Nanobody design review: the CBM-cenC domain-containing protein of Mesorhizobium sp.

The target is a CBM-cenC domain-containing protein from Mesorhizobium sp., and the binder is a nanobody. Residues are numbered sequentially along each chain as shown.

Target sequence: MRAALRTVLFSRGFGPELITNGTFDTDLTGWTDSDTGTGESTWSAGAMRLVGVDASNRARRSQVKTLVSGRTYRITFDYVASSGAASIAVGTAVGSASMVSISGPLGIGFFVASQTSVTITAMTGSGGGDVTFDNITLKEQL

Starting nanobody sequence: QVQLQESGGGLVQAGGSLRLSCAASGNIRGLKIMGWYRQAPGKEREFVAAIDLVGLTNYADSVKGRFTISRDNAKNTVYLQMNSLKPEDTAVYYCASGGGEYWGQGTQVTVSS

Predicted complex (target, then binder):
Amino acid sequence: MRAALRTVLFSRGFGPELITNGTFDTDLTGWTDSDTGTGESTWSAGAMRLVGVDASNRARRSQVKTLVSGRTYRITFDYVASSGAASIAVGTAVGSASMVSISGPLGIGFFVASQTSVTITAMTGSGGGDVTFDNITLKEQL
Amino acid sequence: QVQLQESGGGLVQAGGSLRLSCAASGNIRGLKIMGWYRQAPGKEREFVAAIDLVGLTNYADSVKGRFTISRDNAKNTVYLQMNSLKPEDTAVYYCASGGGEYWGQGTQVTVSS
Repeated sequence: MRAALRTVLFSRGFGPELITNGTFDTDLTGWTDSDTGTGESTWSAGAMRLVGVDASNRARRSQVKTLVSGRTYRITFDYVASSGAASIAVGTAVGSASMVSISGPLGIGFFVASQTSVTITAMTGSGGGDVTFDNITLKEQL
Repeated sequence: QVQLQESGGGLVQAGGSLRLSCAASGNIRGLKIMGWYRQAPGKEREFVAAIDLVGLTNYADSVKGRFTISRDNAKNTVYLQMNSLKPEDTAVYYCASGGGEYWGQGTQVTVSS
């Protein structure tokens, strides 16, 4: 496969990156801390680490995006769960998964924006978890 | 702009061992989490193991206790040590990163009874 064709296959059909600070090179800036109870969301070795215990004690980080209602978007991420699980929830408020919920280990999923204000939440599951996220992306499917 | 190259596959008797390697090159600064996946003929690709930069790991239940993922950050290489191999482990093994954006070409592992 020639280099130009590879670029077309992987870059065509998607818009620009919409996530603020999805690579976590230095910190979690852009991701609002919404931890509940004893949940802990931290920066760890260039990644977002979420440690939660249960449904009342969740690690959660979120950001709000202005999208175009009716358009399709793709989320991708890298994911390691040393215990339990976590997900990327897309919805109308922090923790809402009304549009999609995507978990690892292979982090990829699609959703149609049901409104213009969309909240992206990384959060531990109701059974808890110790999970590391990196390279979180959000792009419109064109 | 990331290339992943698997090596170390081959034919091995049940109960044997193999060590797979995944060498990463190109713009690899953002590749902090690396994973191994496998696909047997007629089956969907399935997760095997993943590791982050500090050595946190996760394994599929079917390989826990038998496989070990590790990394050498100086060599930009991730390894999968596969012990106590079973015929059910026969598959093409792939390394991947970037939420599935980057995949190696795969290396065949065949476990004979």

Every structure, contact and binding outcome described here is computed, and none has been measured.

The first step makes two changes to the starting nanobody, Ile33Val and Ser97Gly. Ile33, in CDR1, packs against the target's Asp78, Tyr79, Val80 and Thr132, while Ser97, in CDR3, only grazes Asp78. Predicted affinity decreases sharply, so the starting design remains the parent. The model gives no reliable placement for either new residue. Valine is still greasy but smaller than isoleucine, so it may fill the contact less well; the loss cannot be assigned to one change.

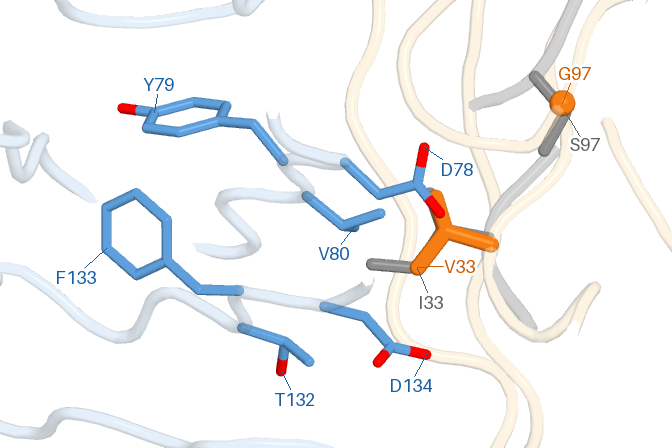
Close-up of Ile33Val and Ser97Gly, with the old side chains gray, the new ones orange and the target's residues, including Asp78, Tyr79, Val80 and Thr132, blue. Throughout, dashed lines are the polar contacts of just the one model drawn; the text follows the consensus of the predictions, so the two can differ.

Next, Lys32Asn is paired with Ile33Thr. The parent's Lys32, in CDR1, uses its side chain to hydrogen-bond to the backbone of the target's Thr23 and Gly46, forms salt bridges with Asp25 and Asp134, and packs on Gly46 and Asp134. Ile33 makes the nonpolar contacts already described. The pair is predicted to weaken binding greatly, and the parent stands. Neither new side chain can be placed with confidence. Asparagine has no positive charge to offer the two aspartates, and threonine is smaller and more polar than isoleucine; either could contribute.

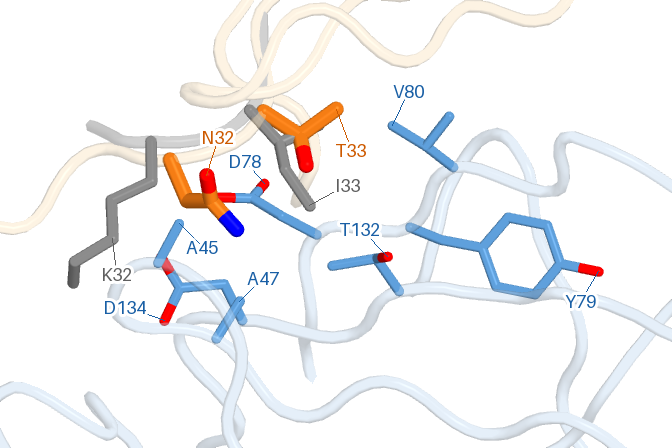
Lys32Asn and Ile33Thr laid onto the earlier design's pose, near the target's Asp134, Asp78, Tyr79 and Val80.

A single change follows in CDR3, Gly99Thr. Gly99 has no side chain, and its backbone hydrogen-bonds to the target's Asp78. The result is a large drop in predicted affinity, leaving the parent as it was. The modelled position of Thr99 is not trustworthy, so the fate of that hydrogen bond is unclear. A plausible reading is that any added side chain crowds a spot where the backbone sits close to the target.

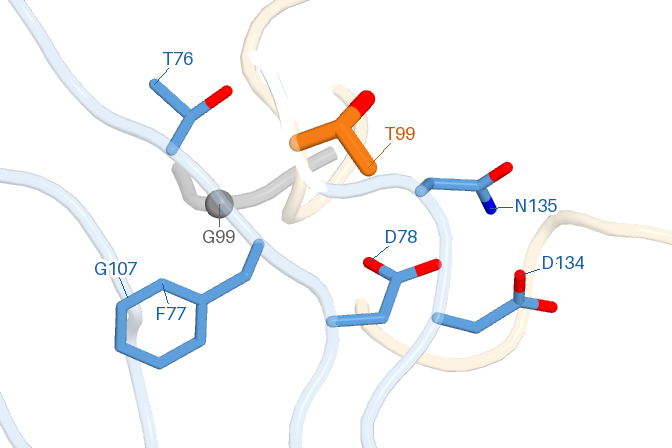
Close-up of Gly99Thr beside the target's Thr76, Phe77, Asp78 and Gly107.

Two changes come together in the next step: Ile33Arg in CDR1 and Ala50Asp in CDR2. Ile33 packs on the target's Asp78, Tyr79, Val80 and Thr132, and Ala50 lightly touches Tyr79 and Val80. Binding is predicted to weaken severely, and this pair is not carried forward. No dependable contacts can be read for Arg33 or Asp50. Both changes put a charge where the parent has a nonpolar side chain, which probably suits Tyr79 and Val80 poorly, though their effects are not separated.

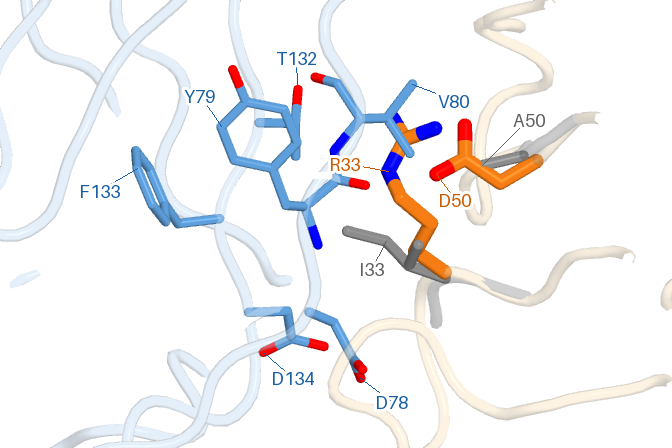
Ile33Arg and Ala50Asp laid onto the earlier design's pose, with the target's Asp78, Tyr79, Val80 and Thr132.

Ala50Ile then tests the CDR2 position alone. The parent's small Ala50 makes only slight contact with the target's Tyr79 and Val80. Predicted affinity again decreases by a large margin, and the parent is retained. The model cannot settle where Ile50 goes. Since isoleucine is also nonpolar, its extra bulk is the likelier difficulty.

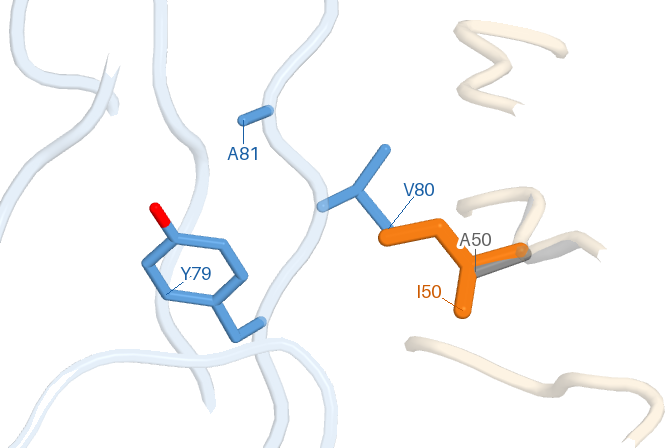
Ala50Ile laid onto the earlier design's pose, with the target's Tyr79, Val80 and Ala81.

The following step combines Met34Val in CDR1 with Val54Thr in CDR2. Met34 has no steady contact with the target, and Val54 just reaches Ala45. This time the pair is predicted to strengthen binding, and it becomes the new parent. Val34 still lacks a steady contact, while Thr54 lightly touches Ser44 and Ala45. Elsewhere, the binder's Arg29 gains a salt bridge with Asp25 and Ser97 gains a hydrogen bond to Asp78, but the backbone bond from Gly30 to Asn135 is lost. The direct contacts hardly explain the gain, and neither change can be credited alone.

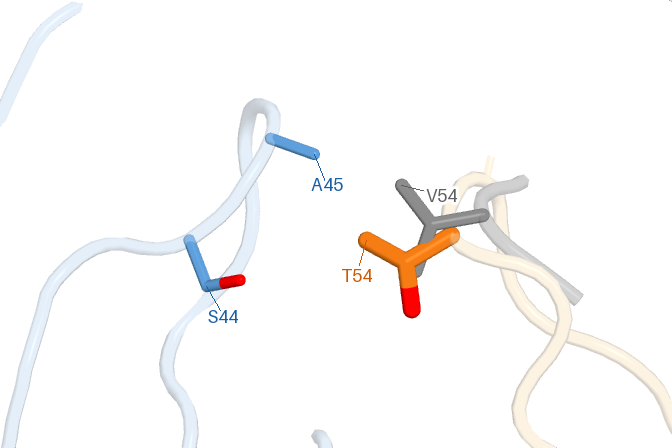
Close-up of Val54Thr near the target's Ser44 and Ala45.

From this parent, Arg29Ile in CDR1 is joined by Asp52Glu in CDR2. Arg29 packs on the target's Asp25 and forms a salt bridge with it; Asp52 hydrogen-bonds to Thr132. The outcome is a plain decrease in predicted affinity, so the parent keeps both original residues. Ile29 only brushes Asp25, and Glu52 packs on Val80 without the bond to Thr132. The Ser97 bond to Asp78 also disappears. Swapping a positive side chain for a nonpolar one beside an aspartate is a reasonable partial explanation, but the Glu52 change is entangled with it.

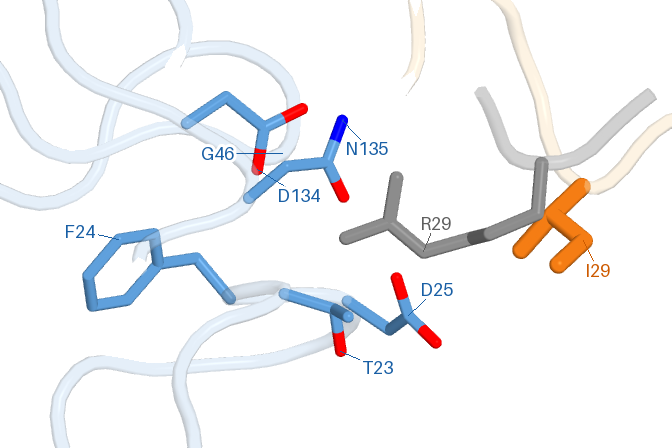
Close-up of Arg29Ile near the target's Asp25, Gly46 and Asp134.

Position 52 changes again, now as Asp52Phe, together with Leu56Ile, also in CDR2. In the parent, Asp52 hydrogen-bonds to the target's Thr132, and Leu56 packs on Arg49 and Ser82. The two changes are predicted to strengthen binding and are both carried forward. Phe52 packs across Ala45, Ala47, Val80 and Thr132; Ile56 keeps only Ser82. Gly99 adds a backbone hydrogen bond to Thr76, while Arg29 loses its salt bridge with Asp25. The broad nonpolar contact of Phe52 probably helps, although Ile56 was not tested separately.

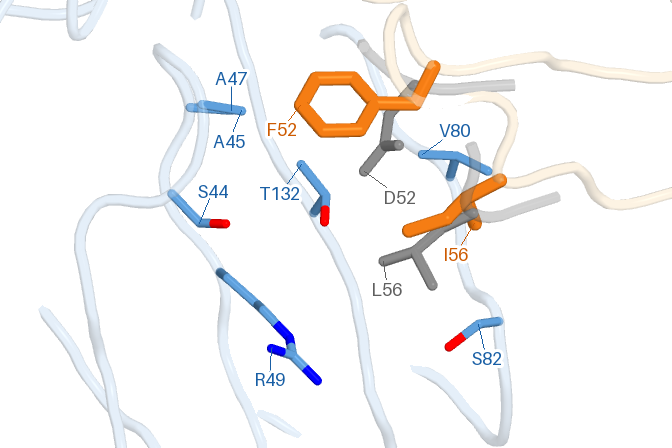
Close-up of Asp52Phe and Leu56Ile, with the target's Ala45, Ala47, Val80, Ser82 and Thr132.

Two tryptophans are introduced next, Lys32Trp and Phe52Trp. Lys32 holds its salt bridges to the target's Asp25 and Asp134 and its bonds to the backbone of Thr23 and Gly46, and Phe52 packs on Ala45, Ala47, Val80 and Thr132. Predicted affinity falls steeply, and the parent does not change. Neither tryptophan has a reliable modelled position. Tryptophan cannot replace lysine's charge, which offers one likely reason; whether Trp52 alone would be tolerated is unknown.

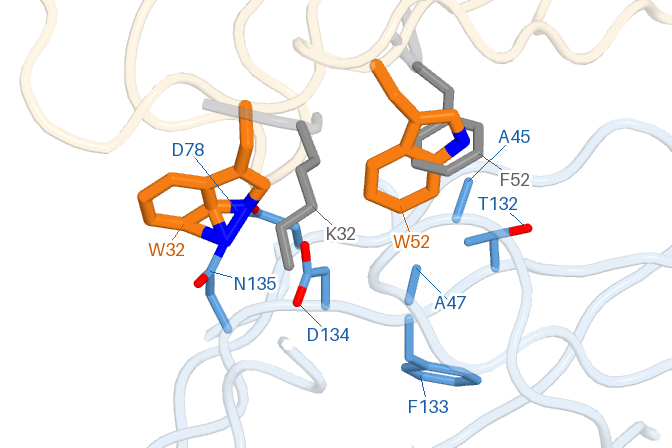
Close-up of Lys32Trp and Phe52Trp, with the target's Ala45, Ala47, Thr132 and Asp134.

Lys32Asn returns in the new background, accompanied by Thr54Leu. The parent's Lys32 has the same charged and polar contacts as before, and Thr54 barely meets the target's Ala45. The pair is predicted to weaken binding markedly and is left behind. The model offers no confident contacts for Asn32 or Leu54. Loss of the positive charge near Asp25 and Asp134 is again a plausible factor, but Leu54 may contribute too.

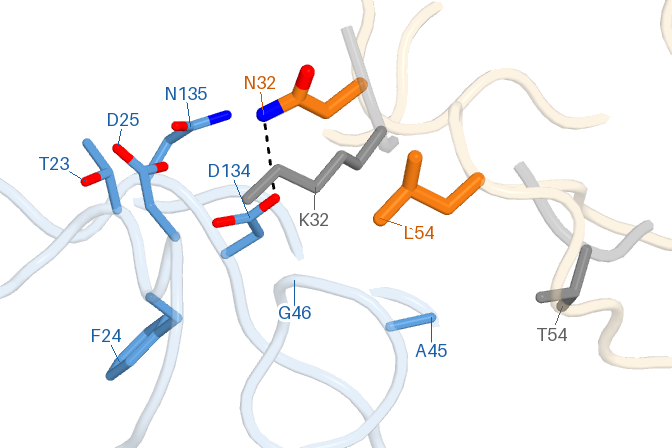
Close-up of Lys32Asn and Thr54Leu, with the target's Asp25, Ala45, Gly46 and Asp134.

Two glycines are altered in the next step, Gly30Ser in CDR1 and Gly99Phe in CDR3. Gly30 makes a backbone hydrogen bond to the target's Asn135, and Gly99 makes backbone bonds to Thr76 and Asp78. A large loss of predicted affinity results, and the parent keeps both glycines. Ser30 and Phe99 have no dependable placement. As with Thr99, added bulk at position 99 may interfere, but Ser30 is not ruled out as a cause.

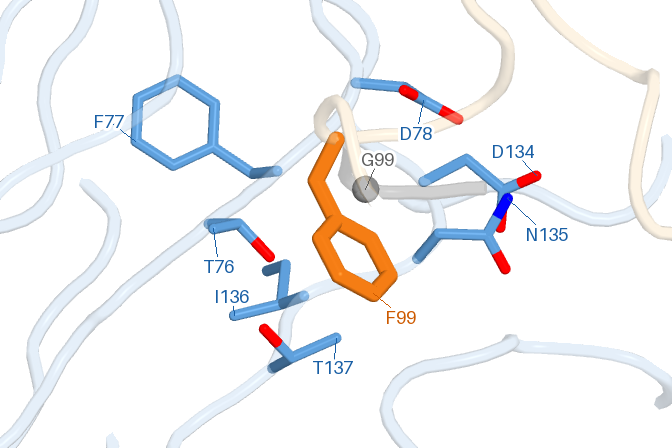
Gly99Phe laid onto the earlier design's pose, near the target's Thr76, Phe77, Asp78 and Asn135.

Gly98Tyr and Gly99Trp place two large aromatics side by side in CDR3. Both parent glycines hydrogen-bond through their backbones to the target's Asp78, and Gly99 also bonds to Thr76. Predicted affinity decreases, though less drastically than in the previous step, and the parent remains. Tyr98 keeps its bond to Asp78 and packs on Asn135 and Thr137. Trp99 also keeps Asp78 and packs on Phe77, Leu106, Gly107 and Ile108, but loses Thr76. These added contacts do not explain the weaker result; they may carry a cost that the contact list does not show.

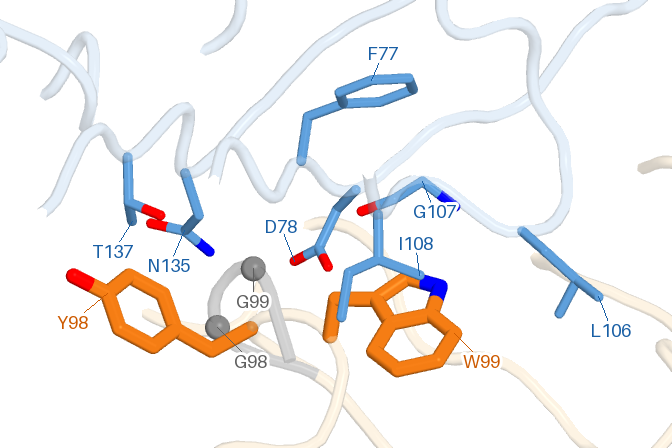
Close-up of Gly98Tyr and Gly99Trp, with the target's Phe77, Asp78, Leu106, Asn135 and Thr137.

Then come Leu53Asn in CDR2 and Gly98Leu in CDR3. Leu53 touches the target's Ala45 only lightly, whereas the backbone of Gly98 hydrogen-bonds to Asp78. Binding is predicted to weaken severely, so neither change is kept. The model does not define either new contact reliably. Extra bulk at position 98 is a possible problem, as Tyr98 was also part of a weaker pair, but Asn53 confounds the comparison.

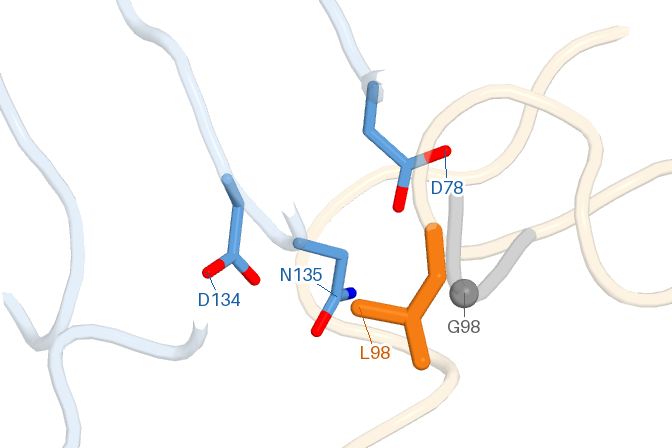
Gly98Leu laid onto the earlier design's pose, with the target's Asp78, Asp134 and Asn135.

Ile33Gln and Ser97Asn form the next pair. Ile33 now packs on the target's Asp78, Tyr79, Val80, Thr132, Phe133 and Asp134, and Ser97 slightly touches Asp78. The predicted loss of affinity is large, and the parent is unchanged. No trustworthy position emerges for Gln33 or Asn97. Glutamine is polar where isoleucine is nonpolar, a likely mismatch with this packing surface, though Asn97 could also matter.

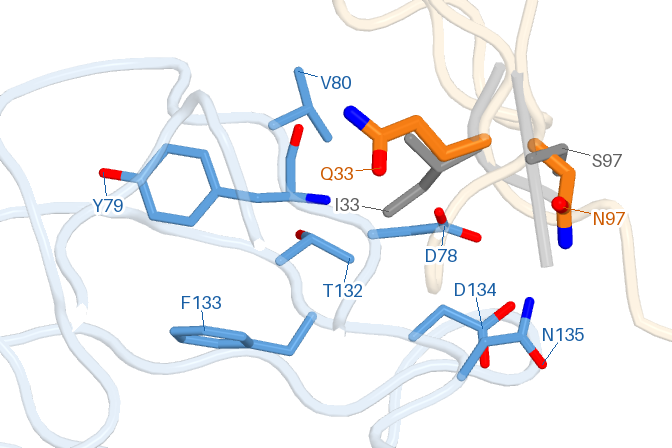
Ile33Gln and Ser97Asn laid onto the earlier design's pose, with the target's Asp78, Tyr79, Val80 and Phe133.

Lys32Arg is tried with Phe52Asn. Lys32 bridges to the target's Asp25 and Asp134 and bonds to the backbone of Thr23 and Gly46; Phe52 packs on Ala45, Ala47, Val80 and Thr132. Despite the conserved charge at position 32, predicted affinity decreases greatly, and the parent stays in place. Arg32 retains the salt bridges and hydrogen bonds and adds packing on Asp25. Arg29 also regains its salt bridge with Asp25. Asn52, however, just grazes Val80 and Thr132. The lost nonpolar packing fits the result, but the pair does not prove that Arg32 is harmless.

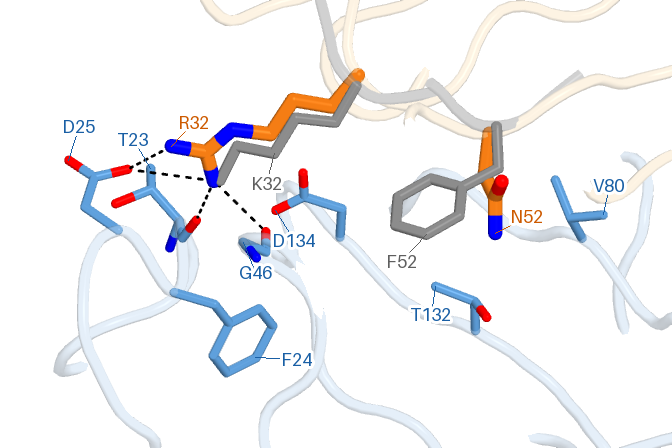
Close-up of Lys32Arg and Phe52Asn, with the target's Asp25, Gly46, Val80, Thr132 and Asp134.

A lone change, Gly100Leu, now tests another CDR3 glycine. The parent's Gly100 makes only marginal contact with the target's Asp78. The substitution is predicted to strengthen binding and becomes part of the new parent. Leu100 makes a backbone hydrogen bond to Asp78 and packs on Leu106 and Gly107. Its nonpolar side chain probably suits Leu106, giving this position something glycine cannot.

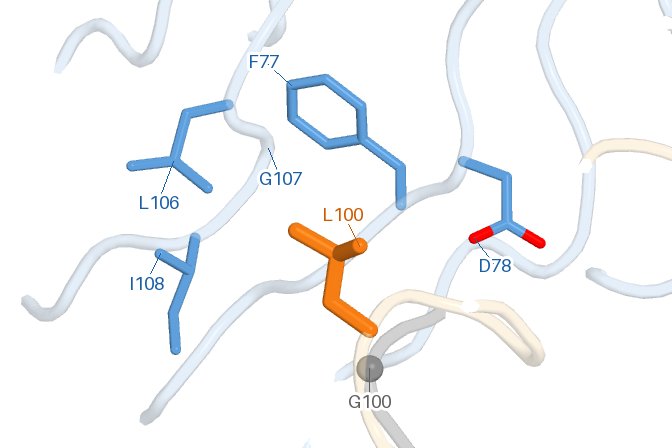
Close-up of Gly100Leu near the target's Asp78, Leu106 and Gly107.

With Leu100 in place, Phe52Tyr is combined with Gly99Asp. Phe52 packs on the target's Ala45, Ala47, Val80 and Thr132, and the backbone of Gly99 bonds to Thr76 and Asp78. Predicted affinity drops heavily, and the parent carries neither change. Tyr52 and Asp99 both lack a confident placement. Asp99 would bring a negative charge near the target's own Asp78, a plausible source of repulsion, but the effect of Tyr52 remains unseparated.

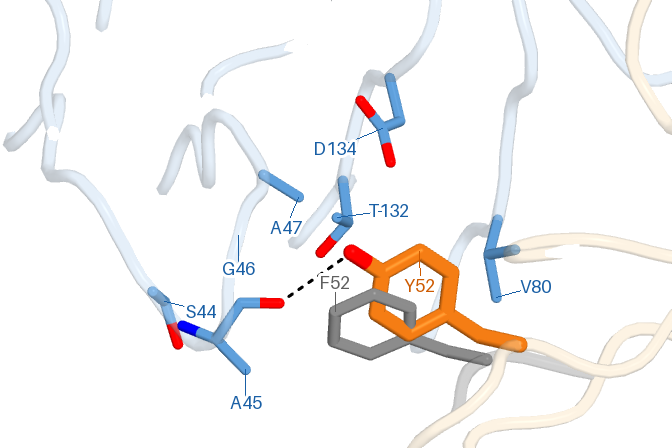
Close-up of Phe52Tyr, with the target's Ala45, Ala47, Val80 and Thr132.

The best design overall is therefore the parent with Leu100. It differs from the starting nanobody by Met34Val, Asp52Phe, Val54Thr, Leu56Ile and Gly100Leu, and its predicted affinity is far higher than the starting design's.

Final nanobody sequence: QVQLQESGGGLVQAGGSLRLSCAASGNIRGLKIVGWYRQAPGKEREFVAAIFLTGITNYADSVKGRFTISRDNAKNTVYLQMNSLKPEDTAVYYCASGGLEYWGQGTQVTVSS

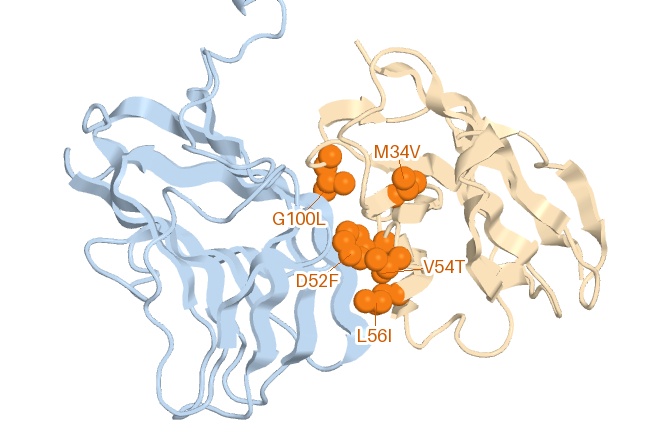
The whole final complex, with the target pale blue, the binder pale orange and the side chains that differ from the start shown as orange spheres.

The predictions favor a binder that matches charge at one edge of this site and nonpolar packing across its middle. At position 32, a long, positive side chain suits the target's Asp25 and Asp134; lysine is the safest choice, since arginine keeps those contacts but was tested only in a weakened pair. Position 33 favors isoleucine against Tyr79 and Val80. Valine, threonine, arginine and glutamine all appear in weaker designs, though always beside another change.

In CDR2, keep position 50 small: isoleucine alone is predicted to be harmful. Phenylalanine at 52 suits Ala45, Ala47 and Val80, while the tryptophan, tyrosine and asparagine results are each clouded by a partner change. In CDR3, glycine at 99 is favored for its backbone bonds to Thr76 and Asp78; threonine alone is predicted to weaken binding greatly, and larger or acidic residues also fare poorly in pairs. Glycine at 98 is the cautious choice for similar reasons. Position 100 is different: leucine there is favored, packing on Leu106 and Gly107. Above all, avoid giving up Lys32's charge, putting polar groups in place of Ile33, or assuming that more contacts mean stronger predicted binding.